# Designing a minibinder against ribosomal protein uL13

The target is the bacterial large ribosomal subunit protein uL13.

Target sequence: MNTYTVKASDIKRDWHVIDASGRVLGEVAAEAAKYLMGKHKPMFCRNLDCGDYVVIINAKKVTVTGNKLDQKIYYRHSGFPGGFRQEKLGDLLKTKPLFVIEHAVKGMIPRNTLGAQILAKLKVYEGEEHPHASQTGEVSKES

Starting binder: QSQEEIEEEIDRDIEGIIMIKEVLIDEFAEMGEEERVEELRELVAYLEELLRRMRARRRARRQQ

Modelled complex:
């Protein structure tokens, strides 16, 4: 017997930890979006938030494709090479790593009310420490 | 903080978001994720149009 109707009270939500250290931004964001949307679940339903919680740690240590391709620079309306955009990318990652990760993930989530609910389950941290050890099942020392 | 300063900060934030999307476009293109690339390009186009409209409104107000 089966039922294809899933109710919000029936949804079990797991917690996933993604370590961004040394990983390419796009790969981290894609993995997070998969878990946040619940696409890994057999009961995935696009009309209901059936996704999980995602904790991303070491956000400040994420890698972008330019690590080995320093000359691959994104220019937008600057008029000259080495302009405003180049400096801001490097500074943005150093000064606002959470902003970088959050907006990378957000671009893969629907831009509607359901997407806002999904995105609220994303937790991003600059370093290794986070307050969700009891939910993630990690052996963490909080002392 | 003046209205002009708030609008300039929003303008800068949107440019940062566009840069992030353009990095993702490049990375997903290298991974062969063409559907993701197309979706991101549509989002970038939307954001660039939003910036253009915001800047045009500021320009029109300065002429009053």
């Amino acid at each position: 017997m089966n039922t294809y109707t899933v109710k919000a009270s029936d949804i079990k939500r797991d917690w996933h930890v993604i370590d961004a250290s040394g990983r390419v931004l796009g790969e981290v964001a894609a993995e997070a979006a998969k878990y946040l949307m619940g696409k890994h679940k057999p009961m995935f339903c696009r009309n209901l938030d059936c996704g999980d919680y995602v904790v991303i740690i070491n956000a400040k240590k994420v890698t972008v494709t330019g690590n080995k391709l320093d000359q691959k620079i994104y220019y937008r309306h600057s008029g000259f090479p080495g302009g405003f955009r180049q400096e801001k990318l490097g500074d943005l990652l150093k000064t606002k790593p959470l902003f970088v990760i959050e907006h990378a993930v957000k671009g893969m989530i629907p831009r509607n009310t359901l997407g806002a609910q999904i995105l609220a389950k994303l937790k991003v941290y600059e370093g290794e420490e986070h307050p969700h050890a009891s939910q993630t099942g990690e052996v963490s020392k909080e002392s | 903080q003046s209205q002009e300063e708030i609008e300039e900060e929003i303008d800068r934030d949107i440019e940062g978001i566009i840069m992030i999307k353009e990095v993702l476009i490049d990375e997903f293109a290298e991974m062969g994720e063409e559907e993701r690339v197309e979706e991101l390009r549509e989002l970038v186009a939307y954001l660039e149009e939003l910036l253009r409209r915001m800047r045009a409104r500021r320009r029109a107000r300065r002429q009053q």

Every structure and binding effect described here is computed rather than measured.

## I17L, I20Q and R36V

The starting binder is our first template. On its first helix, Ile17 touches target Phe99 and His103, while Ile20 nestles among target Leu92, Phe99, Val100, His103 and Ala104. On its second, Arg36 grazes target Ala30 and Met108. What happens when all three change?

Predicted binding is far weaker. The binder adopts a different pose, with Leu17 near target Leu69 and Gln20 against target Val64 and Leu89. A polar amide probably suits Ile20's greasy pocket poorly, though this step cannot separate the changes.

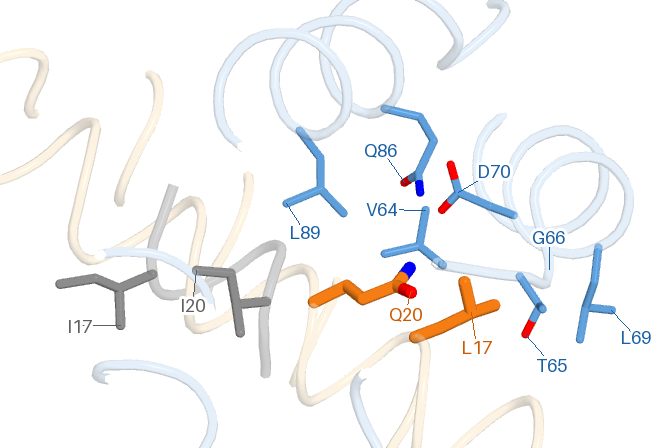
I20Q and I17L near target Val64, Leu69 and Leu89, with old side chains gray, new ones orange and target residues blue. Here and below, any dashes link polar atoms that lie close in one sampled model; only those that persist from model to model count as bonds in the text.

## E27V, Y46H and E48I

Binder Glu27 rests against target Val24 and Thr65 and hydrogen-bonds to the backbone of target Gly26 and Thr65. Binder Tyr46 brushes target Arg111, and Glu48 has no lasting partner. How does the binder fare with these replaced?

It ranks lower. Val27 touches target Gly26 and Met108, the pose shifts, and binder Ile20 loses target Leu92 and Phe99. Valine's side chain cannot hydrogen-bond, so an anchor has likely gone.

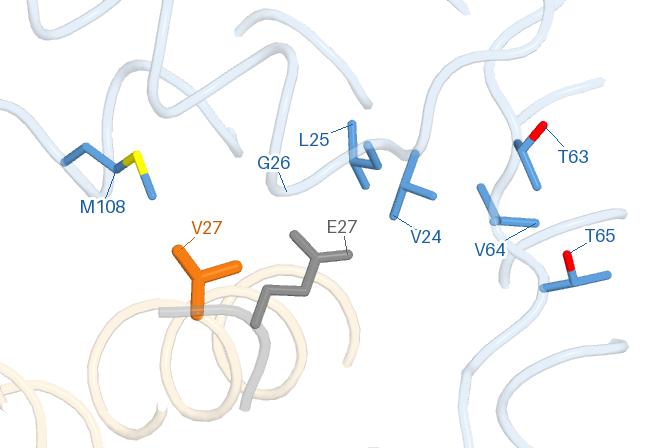
E27V near target Val24, Gly26, Thr65 and Met108.

## E22D and Y46R

Binder Glu22 makes no lasting contact, and Tyr46 only skims target Arg111. Do such peripheral positions matter?

Predicted affinity is about the same, so the template stays. Asp22 just reaches target Lys72, and Arg46 finds no partner. Neither position seems to contribute much.

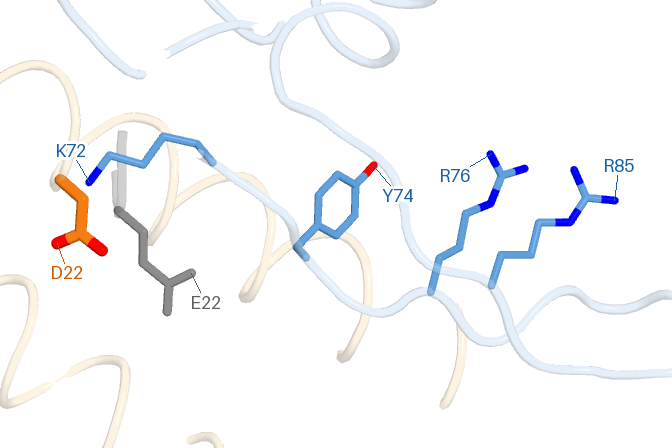
E22D near target Lys72, Arg76 and Arg85.

## E22S, L24F and D26W

Binder Leu24 fits against target Leu25 and Ala104, Asp26 forms a salt bridge with target Lys72, and Glu22 is free. What do two aromatic rings and a serine do here?

They are predicted to weaken binding greatly. The binder cannot be placed reliably, leaving no new contacts to read. Crowding by either ring is a plausible cause.

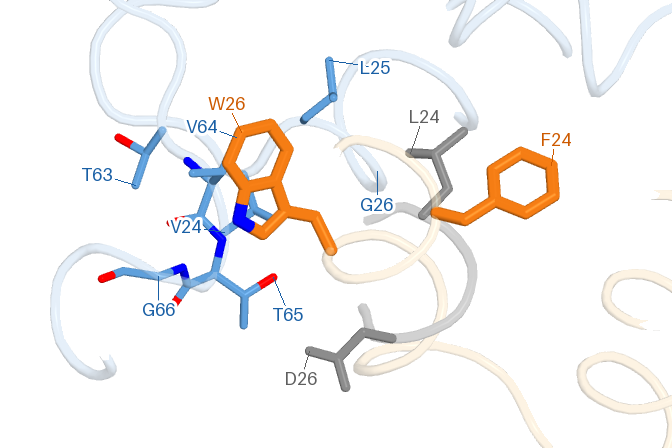
D26W and L24F, laid onto the template's pose, near target Leu25, Gly26 and Val64.

## E15L, L24T and Y46Q

Binder Glu15 and Tyr46 lightly touch target Arg76 and Arg111, respectively, while Leu24 meets target Leu25 and Ala104. What follows when this step puts a smaller, polar residue at 24?

The variant ranks far lower and has no dependable pose. Threonine is the likeliest culprit, since its hydroxyl would face nonpolar side chains.

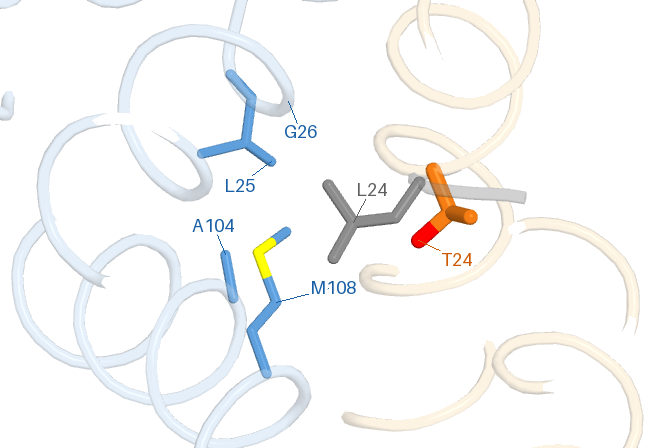
L24T, laid onto the template's pose, near target Leu25 and Ala104.

## D13F and L43F

Binder Asp13 pairs with target Lys96, and Leu43, on the second helix, leans on target Arg111. What does phenylalanine bring to each?

The pair is predicted to be damaging. Phe13 meets target Phe99 and Phe43 keeps target Arg111, but the salt bridges from binder positions 13 and 26 disappear. The added ring contact may not repay those losses.

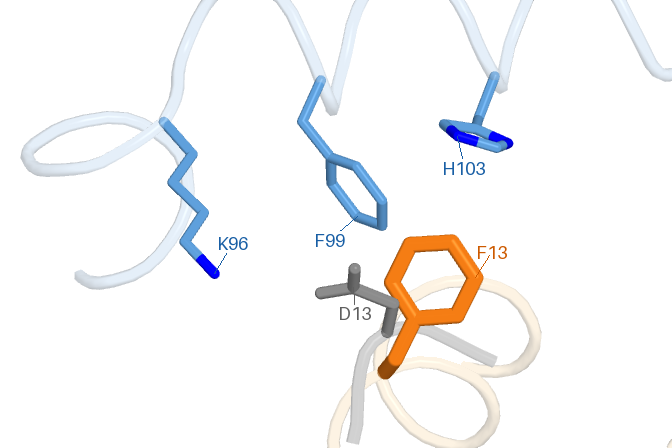
D13F near target Lys96, Phe99 and His103.

## M19T, K21D and V23T

Binder Met19 lies along target Lys88, Leu89 and Leu92, and Val23 touches target Val64 and Leu89. Binder Lys21 contacts target Gly107 and hydrogen-bonds to the backbone of target His103. How does this stretch respond?

Predicted affinity is far lower. In a shifted pose, Thr19 loses target Leu92, Asp21 hydrogen-bonds to target His103, and Thr23 keeps valine's partners. Shortening residue 19 may cost hydrophobic coverage, and acidic Asp21 may sit poorly near the end of a target helix.

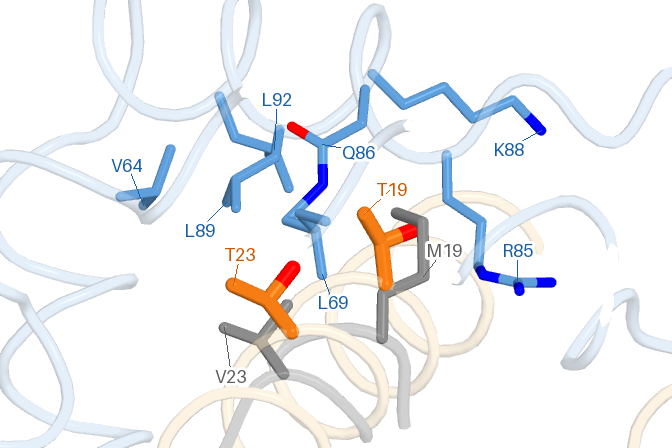
M19T and V23T near target Val64, Lys88, Leu89 and Leu92.

## L24F, D26N and F28Y

Binder Phe28 covers target Gly26, Ala30 and Met108, close to where Leu24 meets target Leu25 and Asp26 pairs with target Lys72. What comes of changing this cluster?

Predicted binding is much weaker, and the model settles on no pose. Both variants with Phe24 have fared this way, suggesting limited room there, although Tyr28 and Asn26 may share the blame.

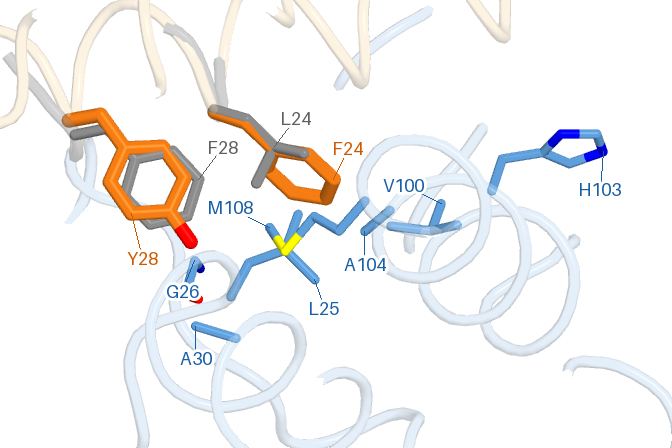
L24F and F28Y, laid onto the template's pose, near target Leu25, Ala30, Ala104 and Met108.

## E7D, M19F and V23T

Binder Glu7 has no target partner, while Met19 and Val23 flank target Leu89. What if threonine at 23 comes with a ring at 19?

The combination is predicted to be tolerated, with no clear gain, and the template stays. The pose shifts, Phe19 finds target Phe80, Arg85 and Lys88, and Thr23 retains target Leu89. Thr23 alone therefore seems unlikely to explain the earlier large drop.

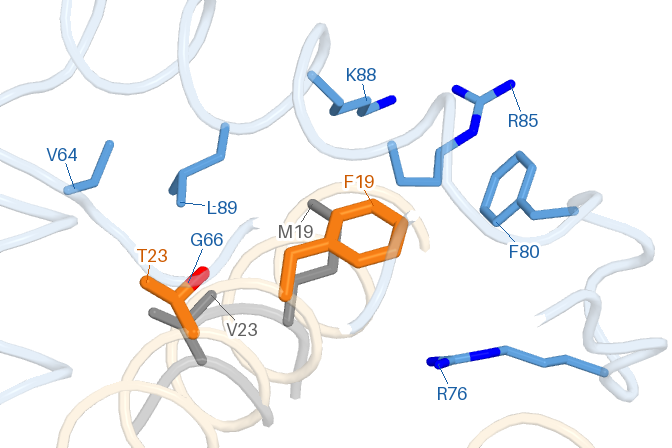
M19F and V23T near target Phe80, Arg85, Lys88 and Leu89.

## E15Q and V23T

Binder Glu15 grazes target Arg76, and Val23 touches target Val64 and Leu89. How does Thr23 do with Met19 left in place?

This variant ranks higher and becomes the template, carrying both changes forward. Gln15 has no lasting partner, Thr23 keeps target Leu89, and binder Asp26 loses its bridge to target Lys72. These contacts do not explain the gain.

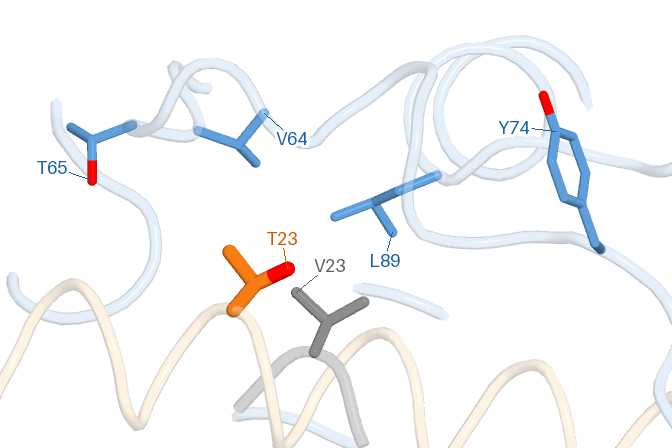
V23T near target Val64, Thr65 and Leu89.

## I20L and E48N

In this template, binder Ile20 contacts target Phe99, Val100, His103 and Ala104, while Glu48 remains unengaged. Can leucine stand in for its isomer?

The step is predicted to weaken binding sharply, and no trustworthy pose emerges. With position 48 outside the interface, suspicion falls on Leu20. It branches farther from the backbone than isoleucine, so this pocket may select for shape as well as hydrophobicity.

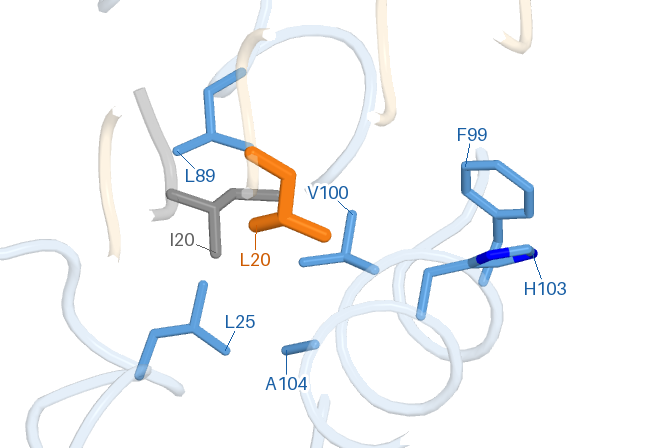
I20L near target Phe99, Val100, His103 and Ala104.

## R12E, D13E and G16E

Binder Arg12 is free, Asp13 pairs with target Lys96 and touches target Phe99, and Gly16 skims target Leu92 and Phe99. What do three glutamates do?

The ranking hardly moves, and none is carried forward. Glu12 pairs with target Arg76. Glu16 takes over target Lys96, contacts target Leu92 and Phe99, and hydrogen-bonds to target Tyr74. But it also approaches the like-charged target Glu87, and Glu13 gives up its salt bridge, so gains and losses may cancel.

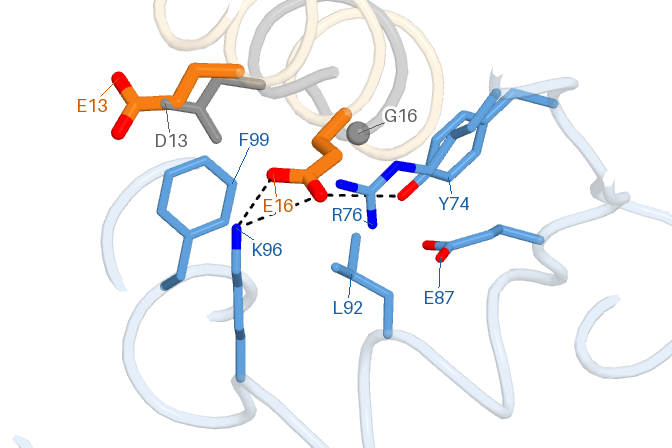
G16E and D13E near target Tyr74, Glu87, Lys96 and Phe99.

## R12E, G16E and K21L

Binder Arg12 again starts unpartnered and Gly16 just reaches target Leu92 and Phe99, while Lys21 hydrogen-bonds to the backbone of target His103. What if Asp13 stays and Lys21 changes?

Predicted binding is stronger, and all three changes enter the template. The pose shifts, with Glu16 lying against target Leu92 and Phe99 and pairing with target Lys96. Glu12 has no partner, and Leu21 brushes target His103 and Gly107. Glutamate plausibly fills space that glycine left empty, but the previous step also had Glu16, so it cannot take sole credit.

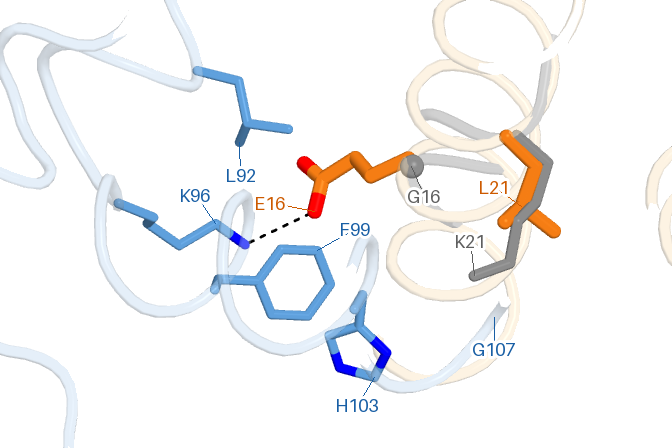
G16E and K21L, with the old binder laid onto the new pose, near target Leu92, Lys96, Phe99 and His103.

## E16A, I20L and E27L

Binder Glu16 pairs with target Lys96, Ile20 sits against target Phe99, Val100 and Ala104, and Glu27 hydrogen-bonds to target Gly26 and Thr65. What happens with nonpolar replacements throughout?

Predicted affinity falls steeply, and the binder's placement is uncertain. Removing both polar anchors could explain it, but so could Leu20, already under suspicion.

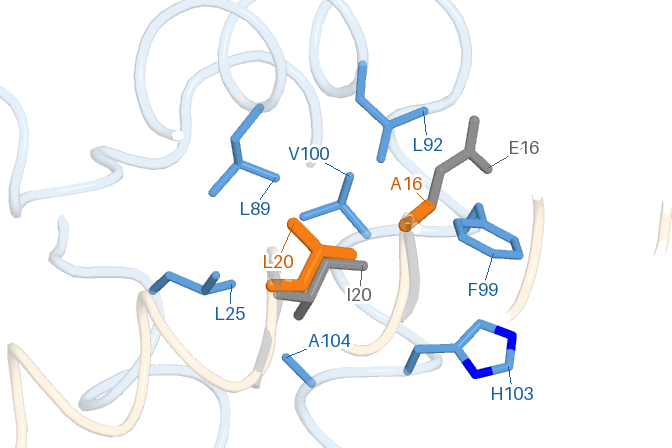
I20L and E16A, laid onto the template's pose, near target Leu92, Phe99, Val100 and Ala104.

## Q1P, I14L and L24V

Binder Gln1, at the chain's tip, and Ile14 make no lasting target contact, whereas Leu24 meets target Leu25 and Ala104. How does valine compare there?

Predicted binding is essentially unchanged, and the template stays. Val24 touches target Leu25 and Gly26. Valine is about threonine's size, which suggests that Thr24's difficulty was polarity.

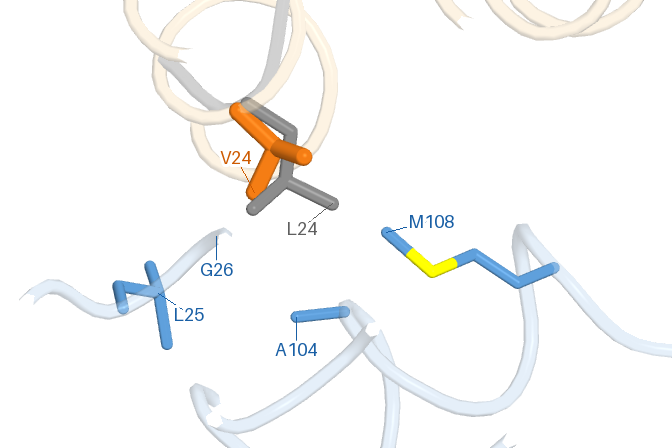
L24V, with the old binder laid onto the new pose, near target Leu25, Gly26 and Ala104.

## L24Q and M31H

Binder Leu24 still faces target Leu25 and Ala104, and binder Met31 rests on target Glu27. What do glutamine and histidine make of these spots?

They are predicted to be very damaging, leaving no reliable pose. Gln24 would put a polar group in a nonpolar site, as Thr24 did, though His31 may contribute.

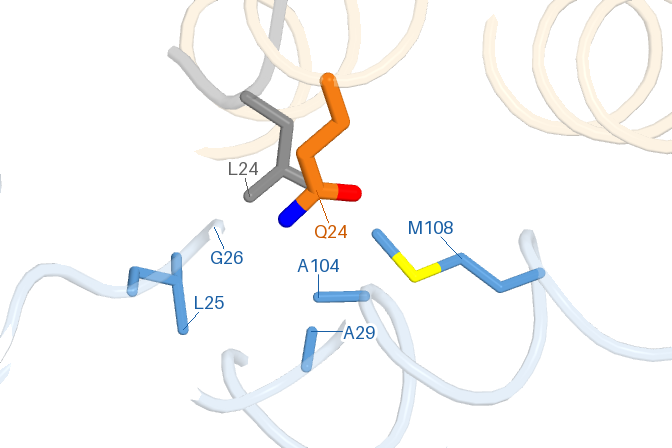
L24Q near target Leu25, Ala104 and Met108.

## I20N and T23I

Binder Ile20 contacts target Phe99, Val100 and Ala104, and Thr23 touches target Leu89. What if the polar and nonpolar characters trade places?

The variant ranks far lower, without a credible pose. Asn20 probably cannot fill the hydrophobic pocket as isoleucine does, and Ile23's own effect is unknown.

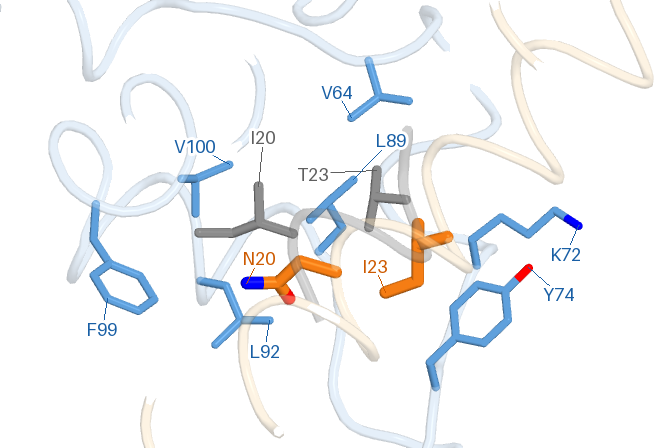
I20N and T23I near target Leu89, Leu92, Phe99 and Val100.

## D13Y, I17F and L21I

Binder Asp13 now touches target Phe99, Ile17 meets target Phe99 and His103, and Leu21 grazes target His103 and Gly107. What do two rings and an isoleucine do along this target helix?

The step is predicted to be advantageous, and all three changes are kept. Tyr13 lies against target Phe99 and His103 and hydrogen-bonds to target His103 and Lys106. Phe17 spreads over target His103, Lys106 and Gly107, while Ile21 stays peripheral. As the pose shifts, binder Asp26 pairs with target Lys68 and Lys72. The rings likely cover the helix more fully, and tyrosine offers a hydroxyl that Phe13 lacked, but no change is isolated.

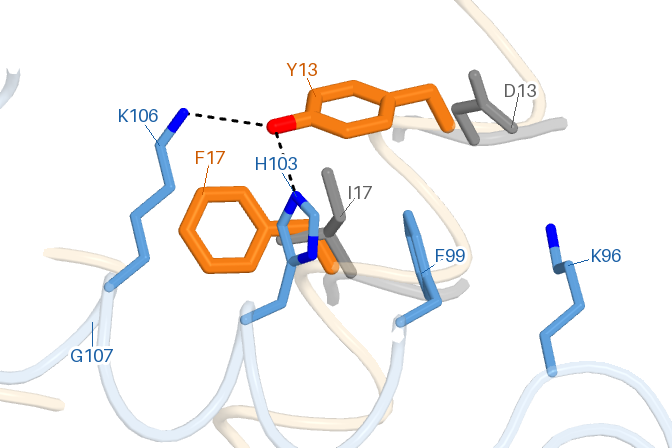
D13Y and I17F near target Phe99, His103, Lys106 and Gly107.

## What uL13 wants from a binder

The best design carries R12E, D13Y, E15Q, G16E, I17F, K21I and V23T. Its predicted binding is far stronger than the start's, and its interface is modelled with confidence.

Final binder: QSQEEIEEEIDEYIQEFIMIIETLIDEFAEMGEEERVEELRELVAYLEELLRRMRARRRARRQQ

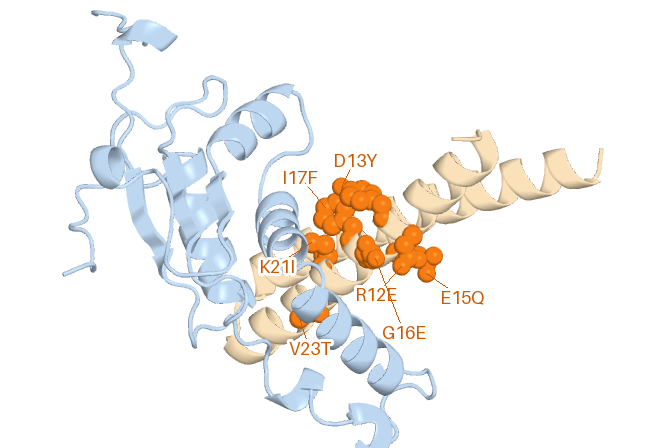
The whole final complex, with the target pale blue, the binder pale orange and side chains that differ from the start as orange spheres.

The predictions favor a hydrophobic center on the binder's first helix: isoleucine at 20 against target Leu92, Phe99, Val100 and Ala104, and leucine or valine at 24 against target Leu25. Beside it, a large nonpolar residue at binder 19 lies along target Lys88, Thr23 meets target Leu89, and Phe28 covers target Ala30 and Met108. Binder Tyr13 and Phe17, favored together, shield the target helix around His103.

Around this center, the favored design uses acidic residues: binder Glu16 for target Lys96, Glu27 for the backbone of target Gly26 and Thr65, and Asp26 for target Lys68 and Lys72, although that last pairing comes and goes. The second helix adds less, through binder Arg36 and Leu43.

The predictions disfavor variants that replace binder Ile20, even with leucine, put a polar or aromatic residue at 24, or give up Glu27's hydrogen bonds. Every step combined changes, so these preferences remain inferences, firmest where the pattern repeats.